How do you hold on to a surface that is both oily and charged? The site we are looking at, on an acyl carrier protein from Burkholderiales, sets leucine, methionine and phenylalanine among a crowd of carboxylates, with arginines nearby. A binder has to cover the nonpolar side chains while finding acceptable neighbours for the charged ones.

Here is the target: MTSTTLVRIASILEKDFHADPLLVLPSTALAELGLDSLALMEFVFAVEDEFELRIPEDRLDPREAGITLQRLCEVIDGLVAARPELSTKSK

And here is the starting design, a helical minibinder of 88 residues: SNESEREEFLEDIERRVERLLEKLRSRAKGVSPEKVDRAIGEVRSDVRRILRSVDEDDDDEDRDAIMDAIYDKVRKLKRAIDELARQQ

Here is the predicted structure of the unmutated complex.
């Protein structure tokens, strides 16, 4: 039920972007987090650094209405799985 | 005052943009420092030009458009740096 990817993203949002923990749910849209356009870009950079990857623009537009944390997790999980040298599952 | 609020908005945006530009520079390992510094300099200049257009009477919609324009400049820089790094 609880995704390791979501836990890591939630930590970033709560620690570095001061998101309300009650809002950090899979169904929450990025637009609902109170982040302006620059903060959204800072957040995307932080996610890319955390997972040691680059998210292609055709996989995610953080300003697109309706992009949820669950969708973001799905994009990240797909990118991690496509990198054989980093496709080790933990727990 | 409106002028003081405008100045605080502009300073905040510049500070946040500089943080983003510095992160982009740090990500550009393996790319020519001269090309990266020039591209960053061009974006910094563009952002300052956009911010000089901000009026004291601009409403939230005008400021959202300004933020979107700045976002687009930084996003294009990220794409360019990512492409240069791929060519290494």
């Amino acid at each position: 039920m609880t995704s390791t990817t979501l836990v890591r993203i939630a930590s970033i949002l709560e620690k570095d972007f001061h998101a309300d923990p009650l809002l950090v749910l899979p169904s929450t849209a990025l637009a609902e987090l109170g982040l302006d356009s620059l903060a959204l870009m800072e957040f995307v950079f932080a996610v890319e650094d955390e997972f040691e990857l680059r998210i292609p623009e055709d996989r995610l537009d953080p300003r697109e209405a309706g992009i949820t944390l669950q969708r973001l997790c799905e994009v990240i999980d797909g990118l991690v799985a496509a990198r054989p040298e980093l496709s080790t599952k933990s727990k | 005052s409106n002028e003081s609020e405008r100045e605080e908005f502009l300073e905040d945006i510049e500070r946040r943009v500089e943080r983003l530009l510095e992160k982009l520079r740090s990500r550009a390992k393996g790319v020519s420092p001269e090309k990266v510094d020039r591209a960053i300099g061009e974006v910094r200049s563009d952002v300052r030009r956009i911010l000089r257009s901000v009026d004291e009477d601009d409403d939230d919609e005008d400021r959202d458009a300004i933020m979107d324009a700045i976002y687009d400049k930084v996003r294009k820089l990220k794409r360019a740096i990512d492409e240069l790094a791929r060519q290494q």

Every structure and every effect on binding that I describe was predicted by computation, and none was measured.

The binder's first and third helices lay across the target's L38, M41 and F45, with salt bridges around the edges. Each design was made from the best one so far, which I will call the baseline, and compared with it. Swaps are always in the binder, and the residues they touch belong to the target.

We begin with I13E/Y71A. I13 had rested on L38, and Y71 on S37, M41 and R63. The pair was predicted to weaken binding. E13 sat near the like charge of D36, while A71 reached only S37. Either the repulsion or the lost packing could have been responsible.

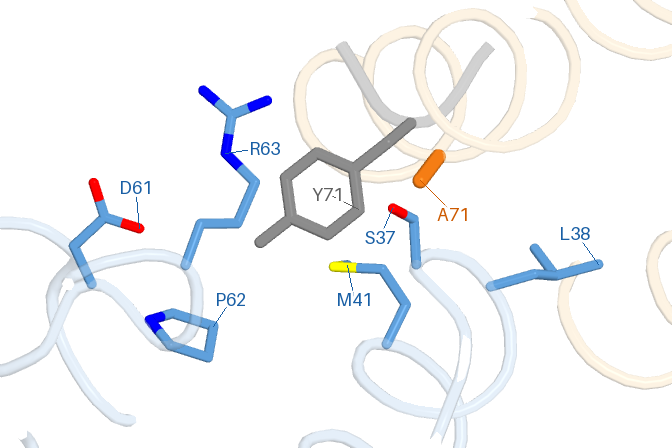
Y71A near the target's S37, M41 and R63, with the old side chain in gray, the new one in orange and target residues in blue. Here and below, any dashes link polar atoms that lie close in one sampled model; some don't hold up in repeat predictions, and the text doesn't count them.

R16I replaced an arginine that formed a salt bridge with D36 and leaned on L38. Predicted binding hardly moved, and the baseline stayed. Isoleucine kept the L38 contact, and the binder's I70 settled against L38 too, so the bridge seemed dispensable when nonpolar packing remained.

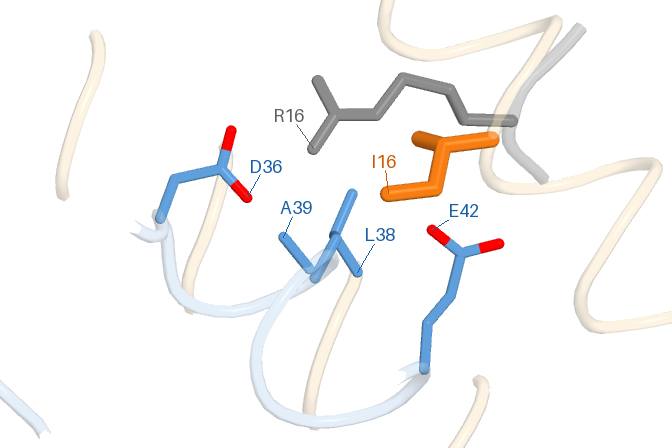
R16I beside the target's D36 and L38.

Next came I13M/R27E. I13 touched L38, while R27 bridged to E48 and D49, lay against F45 and R54, and hydrogen-bonded to the F45 backbone. Binding was predicted to stay about the same. M13 still met L38. E27 kept F45 and made a backbone hydrogen bond with R54, but faced like charges at E48 and D49. A new bridge from the binder's R75 to D61 may have offset that.

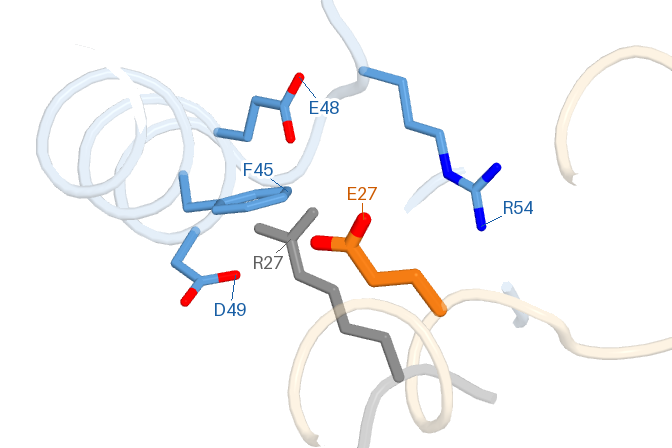
R27E among the target's F45, E48, D49 and R54.

I13Y/I70L changed two neighbours of L38: I13 lay against it, and I70 only grazed it. Again, no real change in binding was predicted. Y13 scarcely reached L38, whereas L70 and the binder's V17 now pressed on it. The coverage had apparently just been redistributed, and the swaps were not kept.

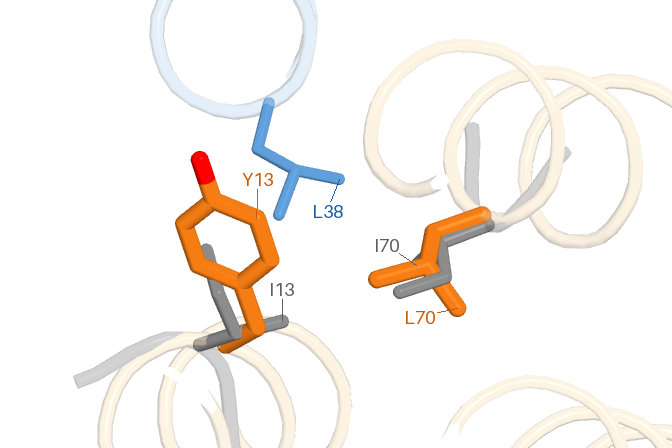
I13Y/I70L around the target's L38.

S53A altered a serine in the binder's second helix that had no lasting contact with the target. It left predicted binding essentially unchanged. The alanine made no contact either, and serine stayed.

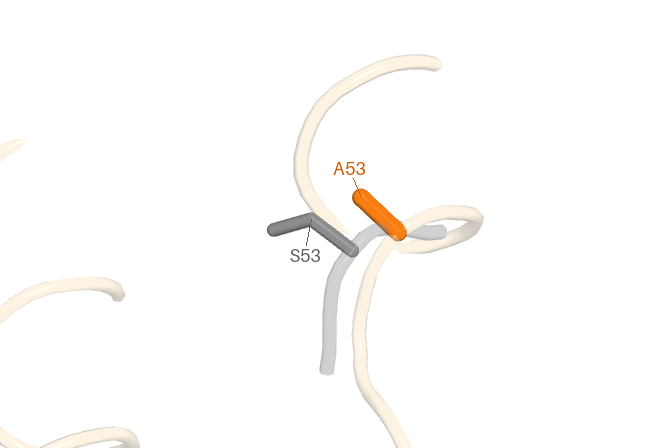
S53A, with no target residue close enough to be drawn.

R16Y/K78H replaced two basic residues: R16, by D36 and L38, and K78, which lay on F45 and bridged to E48. This design was predicted to weaken binding sharply. Y16 touched L38 and hydrogen-bonded to E42 and the A39 backbone, while H78 shifted to M41 and E57. Those new contacts probably could not repay the loss of both salt bridges on so acidic a surface.

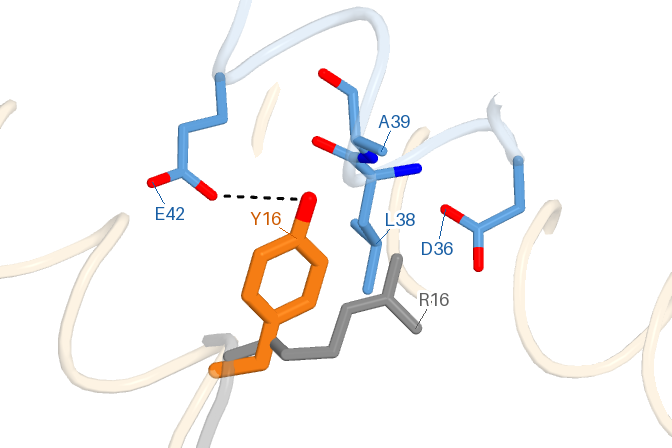
R16Y near the target's D36, L38, A39 and E42.

What about R27E alone, in place of the arginine that reached F45, E48, D49 and R54? The prediction was weaker binding. Glutamate formed a salt bridge with R54 but gave up the other contacts, and the binder's R19 lost its bridge to E42. In this setting, that looked like a poor trade.

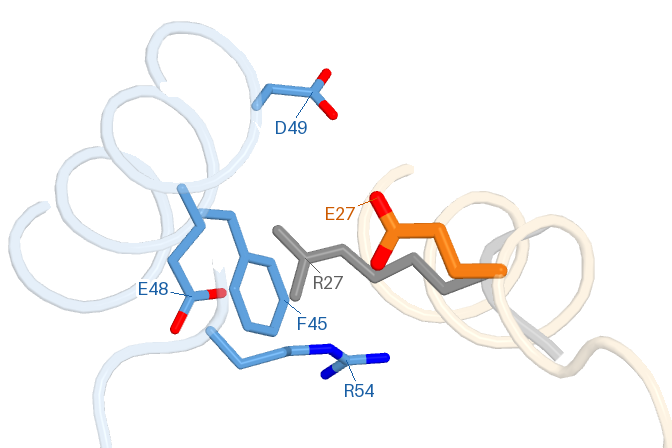
R27E with the target's F45, E48, D49 and R54.

K78F took out the lysine that touched F45 and paired with E48. It was predicted to weaken binding. Phenylalanine still met F45, but the ring gained no new partner to make up for the E48 bridge, which likely explains the cost.

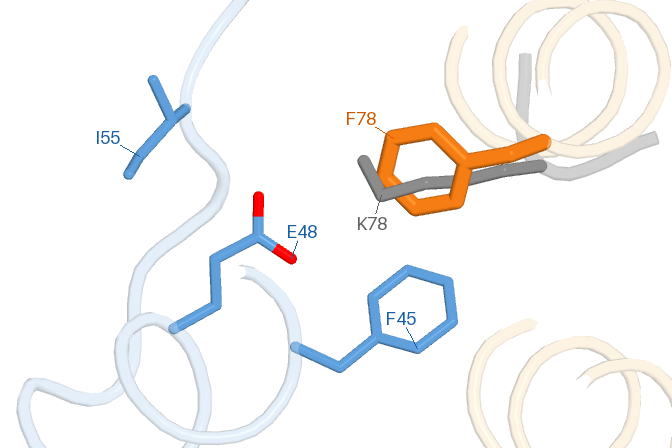
K78F beside the target's F45 and E48.

R16F/K78R returned to the same two positions, R16 at D36 and L38, and K78 at F45 and E48. Predicted binding fell steeply. F16 lay on L38 and E42 without a bridge to D36. R78 kept both of lysine's partners and also touched the like-charged R54. Both designs with a ring at 16 had now fared badly where isoleucine was tolerated, hinting at a problem of shape, though neither ring was tested alone.

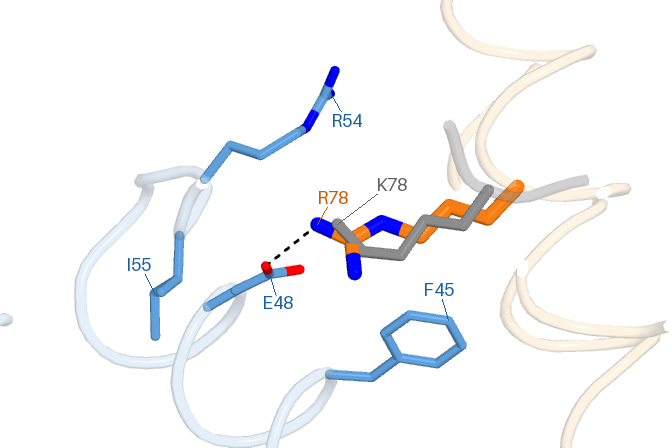
K78R among the target's F45, E48 and R54.

L20V/Y71L involved two central residues, with L20 spanning M41, E42 and F45, and Y71 spanning S37, M41 and R63. Together the swaps were predicted to weaken binding. V20 no longer reached M41, and L71 lost S37. Smaller side chains plausibly left the middle of the interface less well filled.

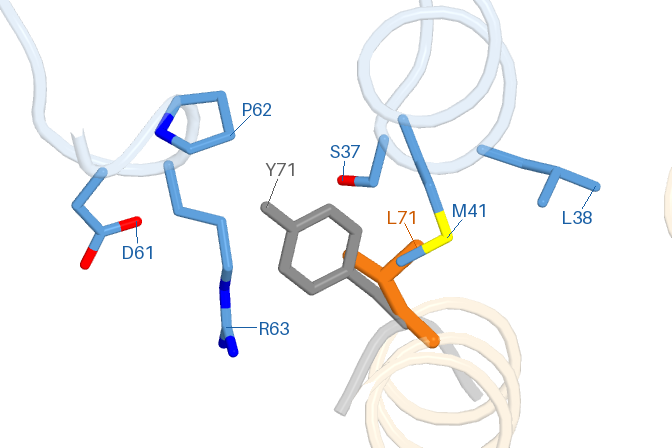
Y71L near the target's S37, M41 and R63.

M67R exchanged a methionine that lay against D36 and L38. This swap was predicted to strengthen binding, and it became the new baseline. Arginine preserved both contacts and added a salt bridge to D36. It appears to suit this spot because its long stem can lie on a leucine while its charged tip meets a carboxylate.

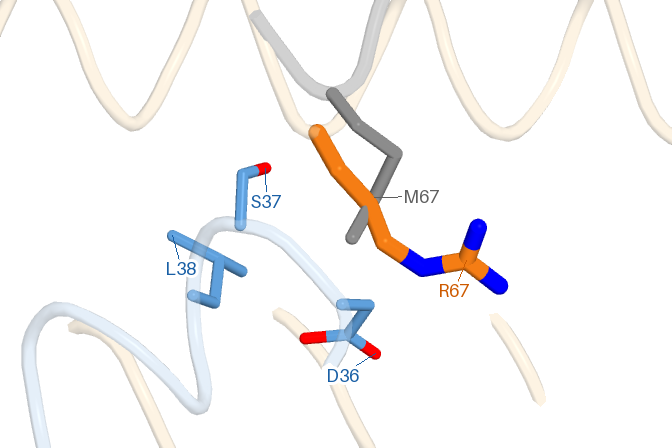
M67R against the target's D36, S37 and L38.

L20T then changed the leucine over M41, E42 and F45. Binding was predicted to weaken. Threonine held only F45. This single swap suggests that a short, polar side chain covers too little of the patch.

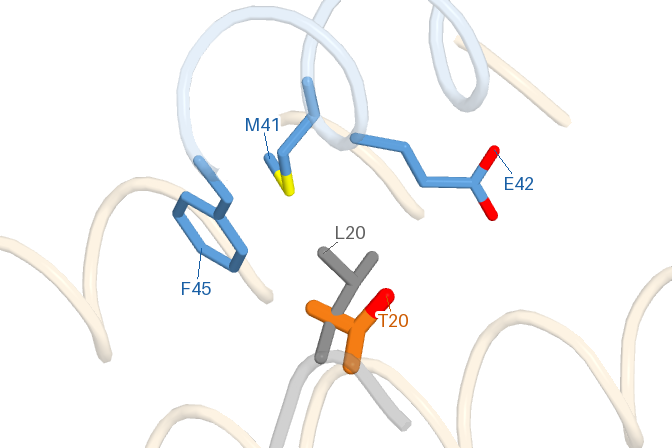
L20T facing the target's M41, E42 and F45.

In Y71Q/K78W, the outgoing tyrosine had touched S37, M41 and R63, and the lysine F45 and E48. The predicted effect on binding was roughly neutral, so the baseline stood. Q71 lost R63, but kept S37 and M41 and hydrogen-bonded to the S37 backbone. W78 spread over M41, V44, F45, P56 and E57 and bonded to the I55 backbone. That broad footprint may have repaid the missing E48 bridge in a way phenylalanine had not.

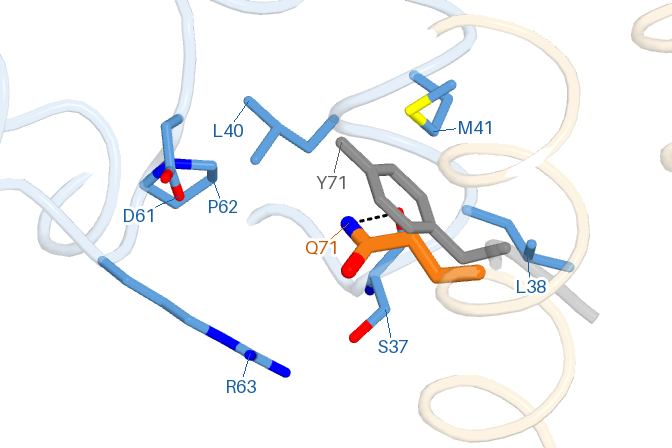
Y71Q near the target's S37, M41 and R63.

S26R/K78R combined a change at S26, which had no steady target contact, with one at K78, the partner of F45 and E48. The pair was predicted to strengthen binding and was carried forward. R26 found no steady partner, while R78 kept F45 and E48 and extended to R54, despite their like charges. Extra packing or a more positive binder could have helped, and I cannot separate the two. The result did make F16 the likelier culprit in R16F/K78R.

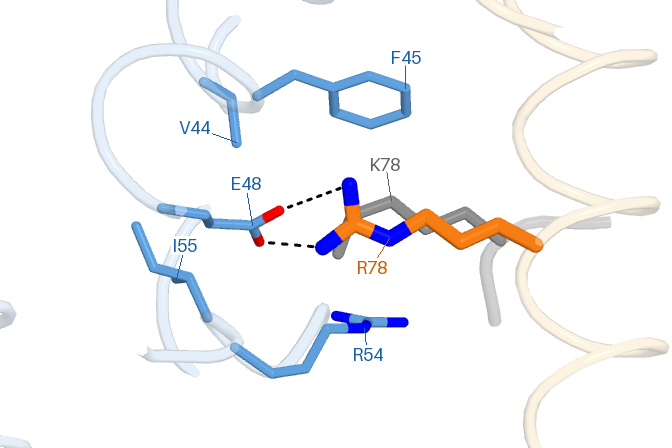
K78R with the target's F45, E48 and R54.

F9L/L20F paired F9, which did not steadily touch the target, with L20, still over M41, E42 and F45. It was predicted to weaken binding. L9 stayed off the target, and F20 retained all of leucine's partners and added L38. The contacts do not explain the loss, though F9 might have mattered to the binder's own fold.

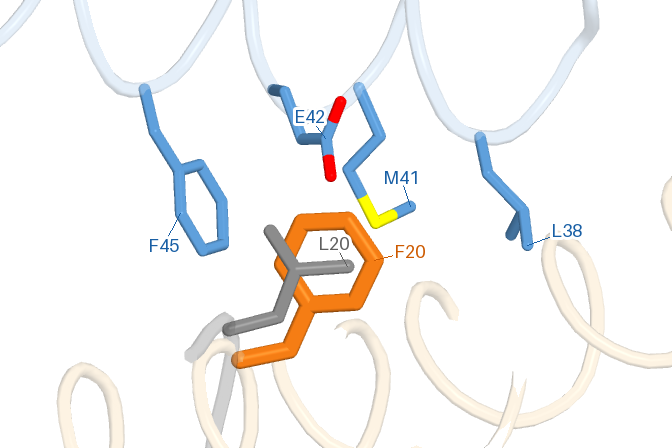
L20F over the target's L38, M41, E42 and F45.

D72E/R75H changed an aspartate bridged to R63 and an arginine that lay on E57, close to the like charge of R63. Here the prediction was a weakening of binding. E72 kept the bridge, and H75 touched and hydrogen-bonded to E57. Perhaps a mostly neutral histidine suited that acidic neighbour less well, or the longer glutamate fitted less comfortably.

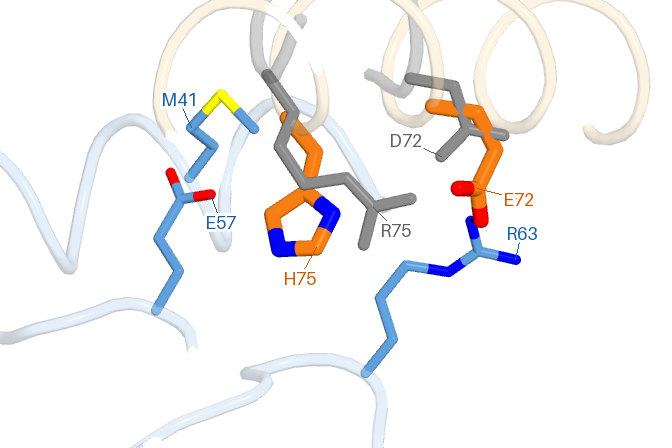
D72E/R75H near the target's M41, E57 and R63.

L20F/R27E brought two familiar swaps together. L20 covered M41, E42 and F45, and R27 held F45 and bridged to E48 and D49. The combination was predicted to strengthen binding, and it became the baseline. F20 again extended to L38. E27 was left with only a like charge nearby, E48, but the binder's K23 picked up a bridge to that residue, and its R75 now lay on M41. Wider nonpolar coverage, with K23 stepping in, is a plausible explanation. Both swaps had appeared in weaker designs, so context evidently mattered, and neither earns the credit alone.

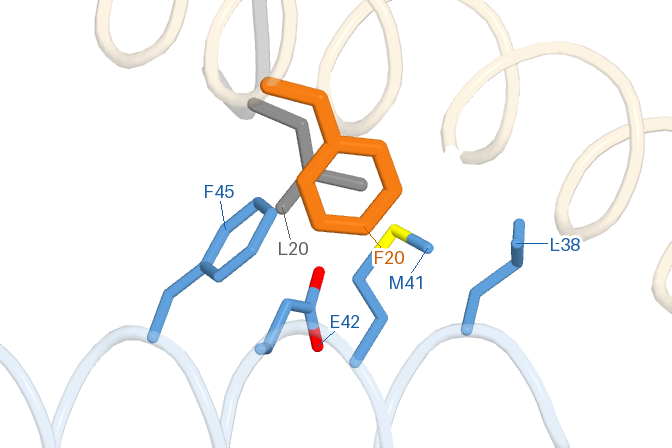
L20F against the target's L38, M41, E42 and F45.

R67N/D82V replaced R67, which lay on L38 and bridged to D36, and D82, which by now bridged to R54. These swaps were predicted to weaken binding. N67 stayed in contact and hydrogen-bonded to D36 and the backbone of S37 and L38, while V82 simply rested on R54. The binder's K23 also lost E48. Neutral contacts seemed a poor substitute for the charge pairs.

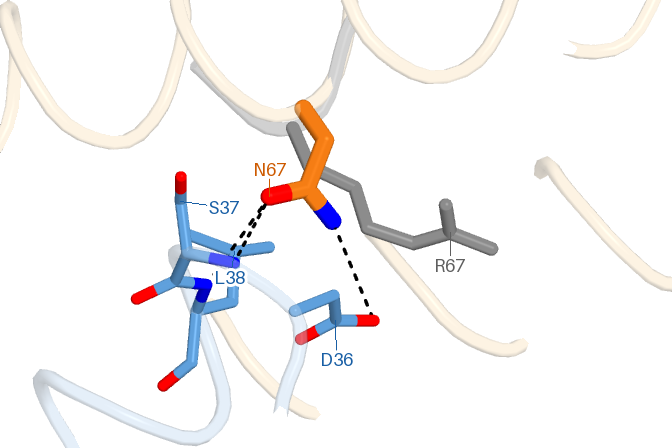
R67N beside the target's D36, S37 and L38.

F20Q/S32D changed the ring spanning L38, M41, E42 and F45, along with a loop serine that had no steady target contact. Predicted binding weakened. Q20 touched only M41 and F45, D32 found no partner, and the binder's R75 came off M41. Thinner nonpolar coverage was the likely cause, although the added negative charge may have contributed.

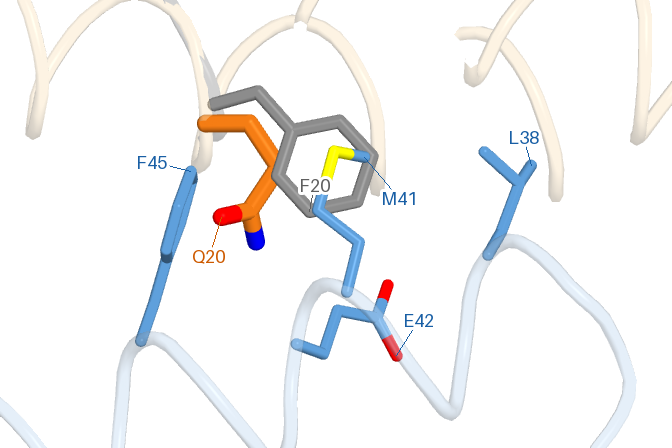
F20Q facing the target's L38, M41, E42 and F45.

The best design, then, carried L20F/S26R/R27E/M67R/K78R. It was predicted to bind far more strongly than the start, and its interface was modelled with confidence.

Its sequence was: SNESEREEFLEDIERRVERFLEKLRREAKGVSPEKVDRAIGEVRSDVRRILRSVDEDDDDEDRDAIRDAIYDKVRKLRRAIDELARQQ

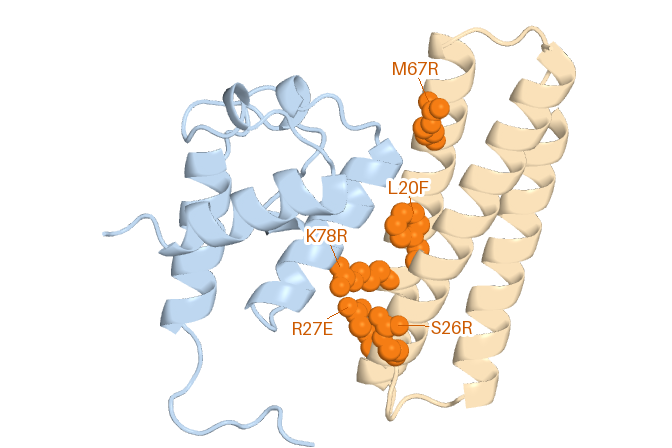
The final complex, with the target in pale blue, the binder in pale orange and the side chains that differ from the start as orange spheres.

So what does this target want? The predictions favored a well-filled centre over its L38, M41 and F45. That meant a large hydrophobic residue at binder position 20, leucine or, in the right company, phenylalanine, supported by I70, Y71 and V74. Designs with valine, threonine or glutamine at 20, or alanine or leucine at 71, all fared worse.

Around that centre, the predictions favored long, basic side chains that could pack and pair at once. The clearest case was the binder's R67 at the target's D36. Its K23 and R78 served F45 and E48, and its R75 and R79 served E57. Where the target turned positive, the binder answered with acids, D68 and D72 for R63 and D82 for R54.

The predictions argued for caution with aromatic rings at binder position 16, with glutamate at 27 as a lone swap, and with giving up a salt bridge unless new packing takes its place.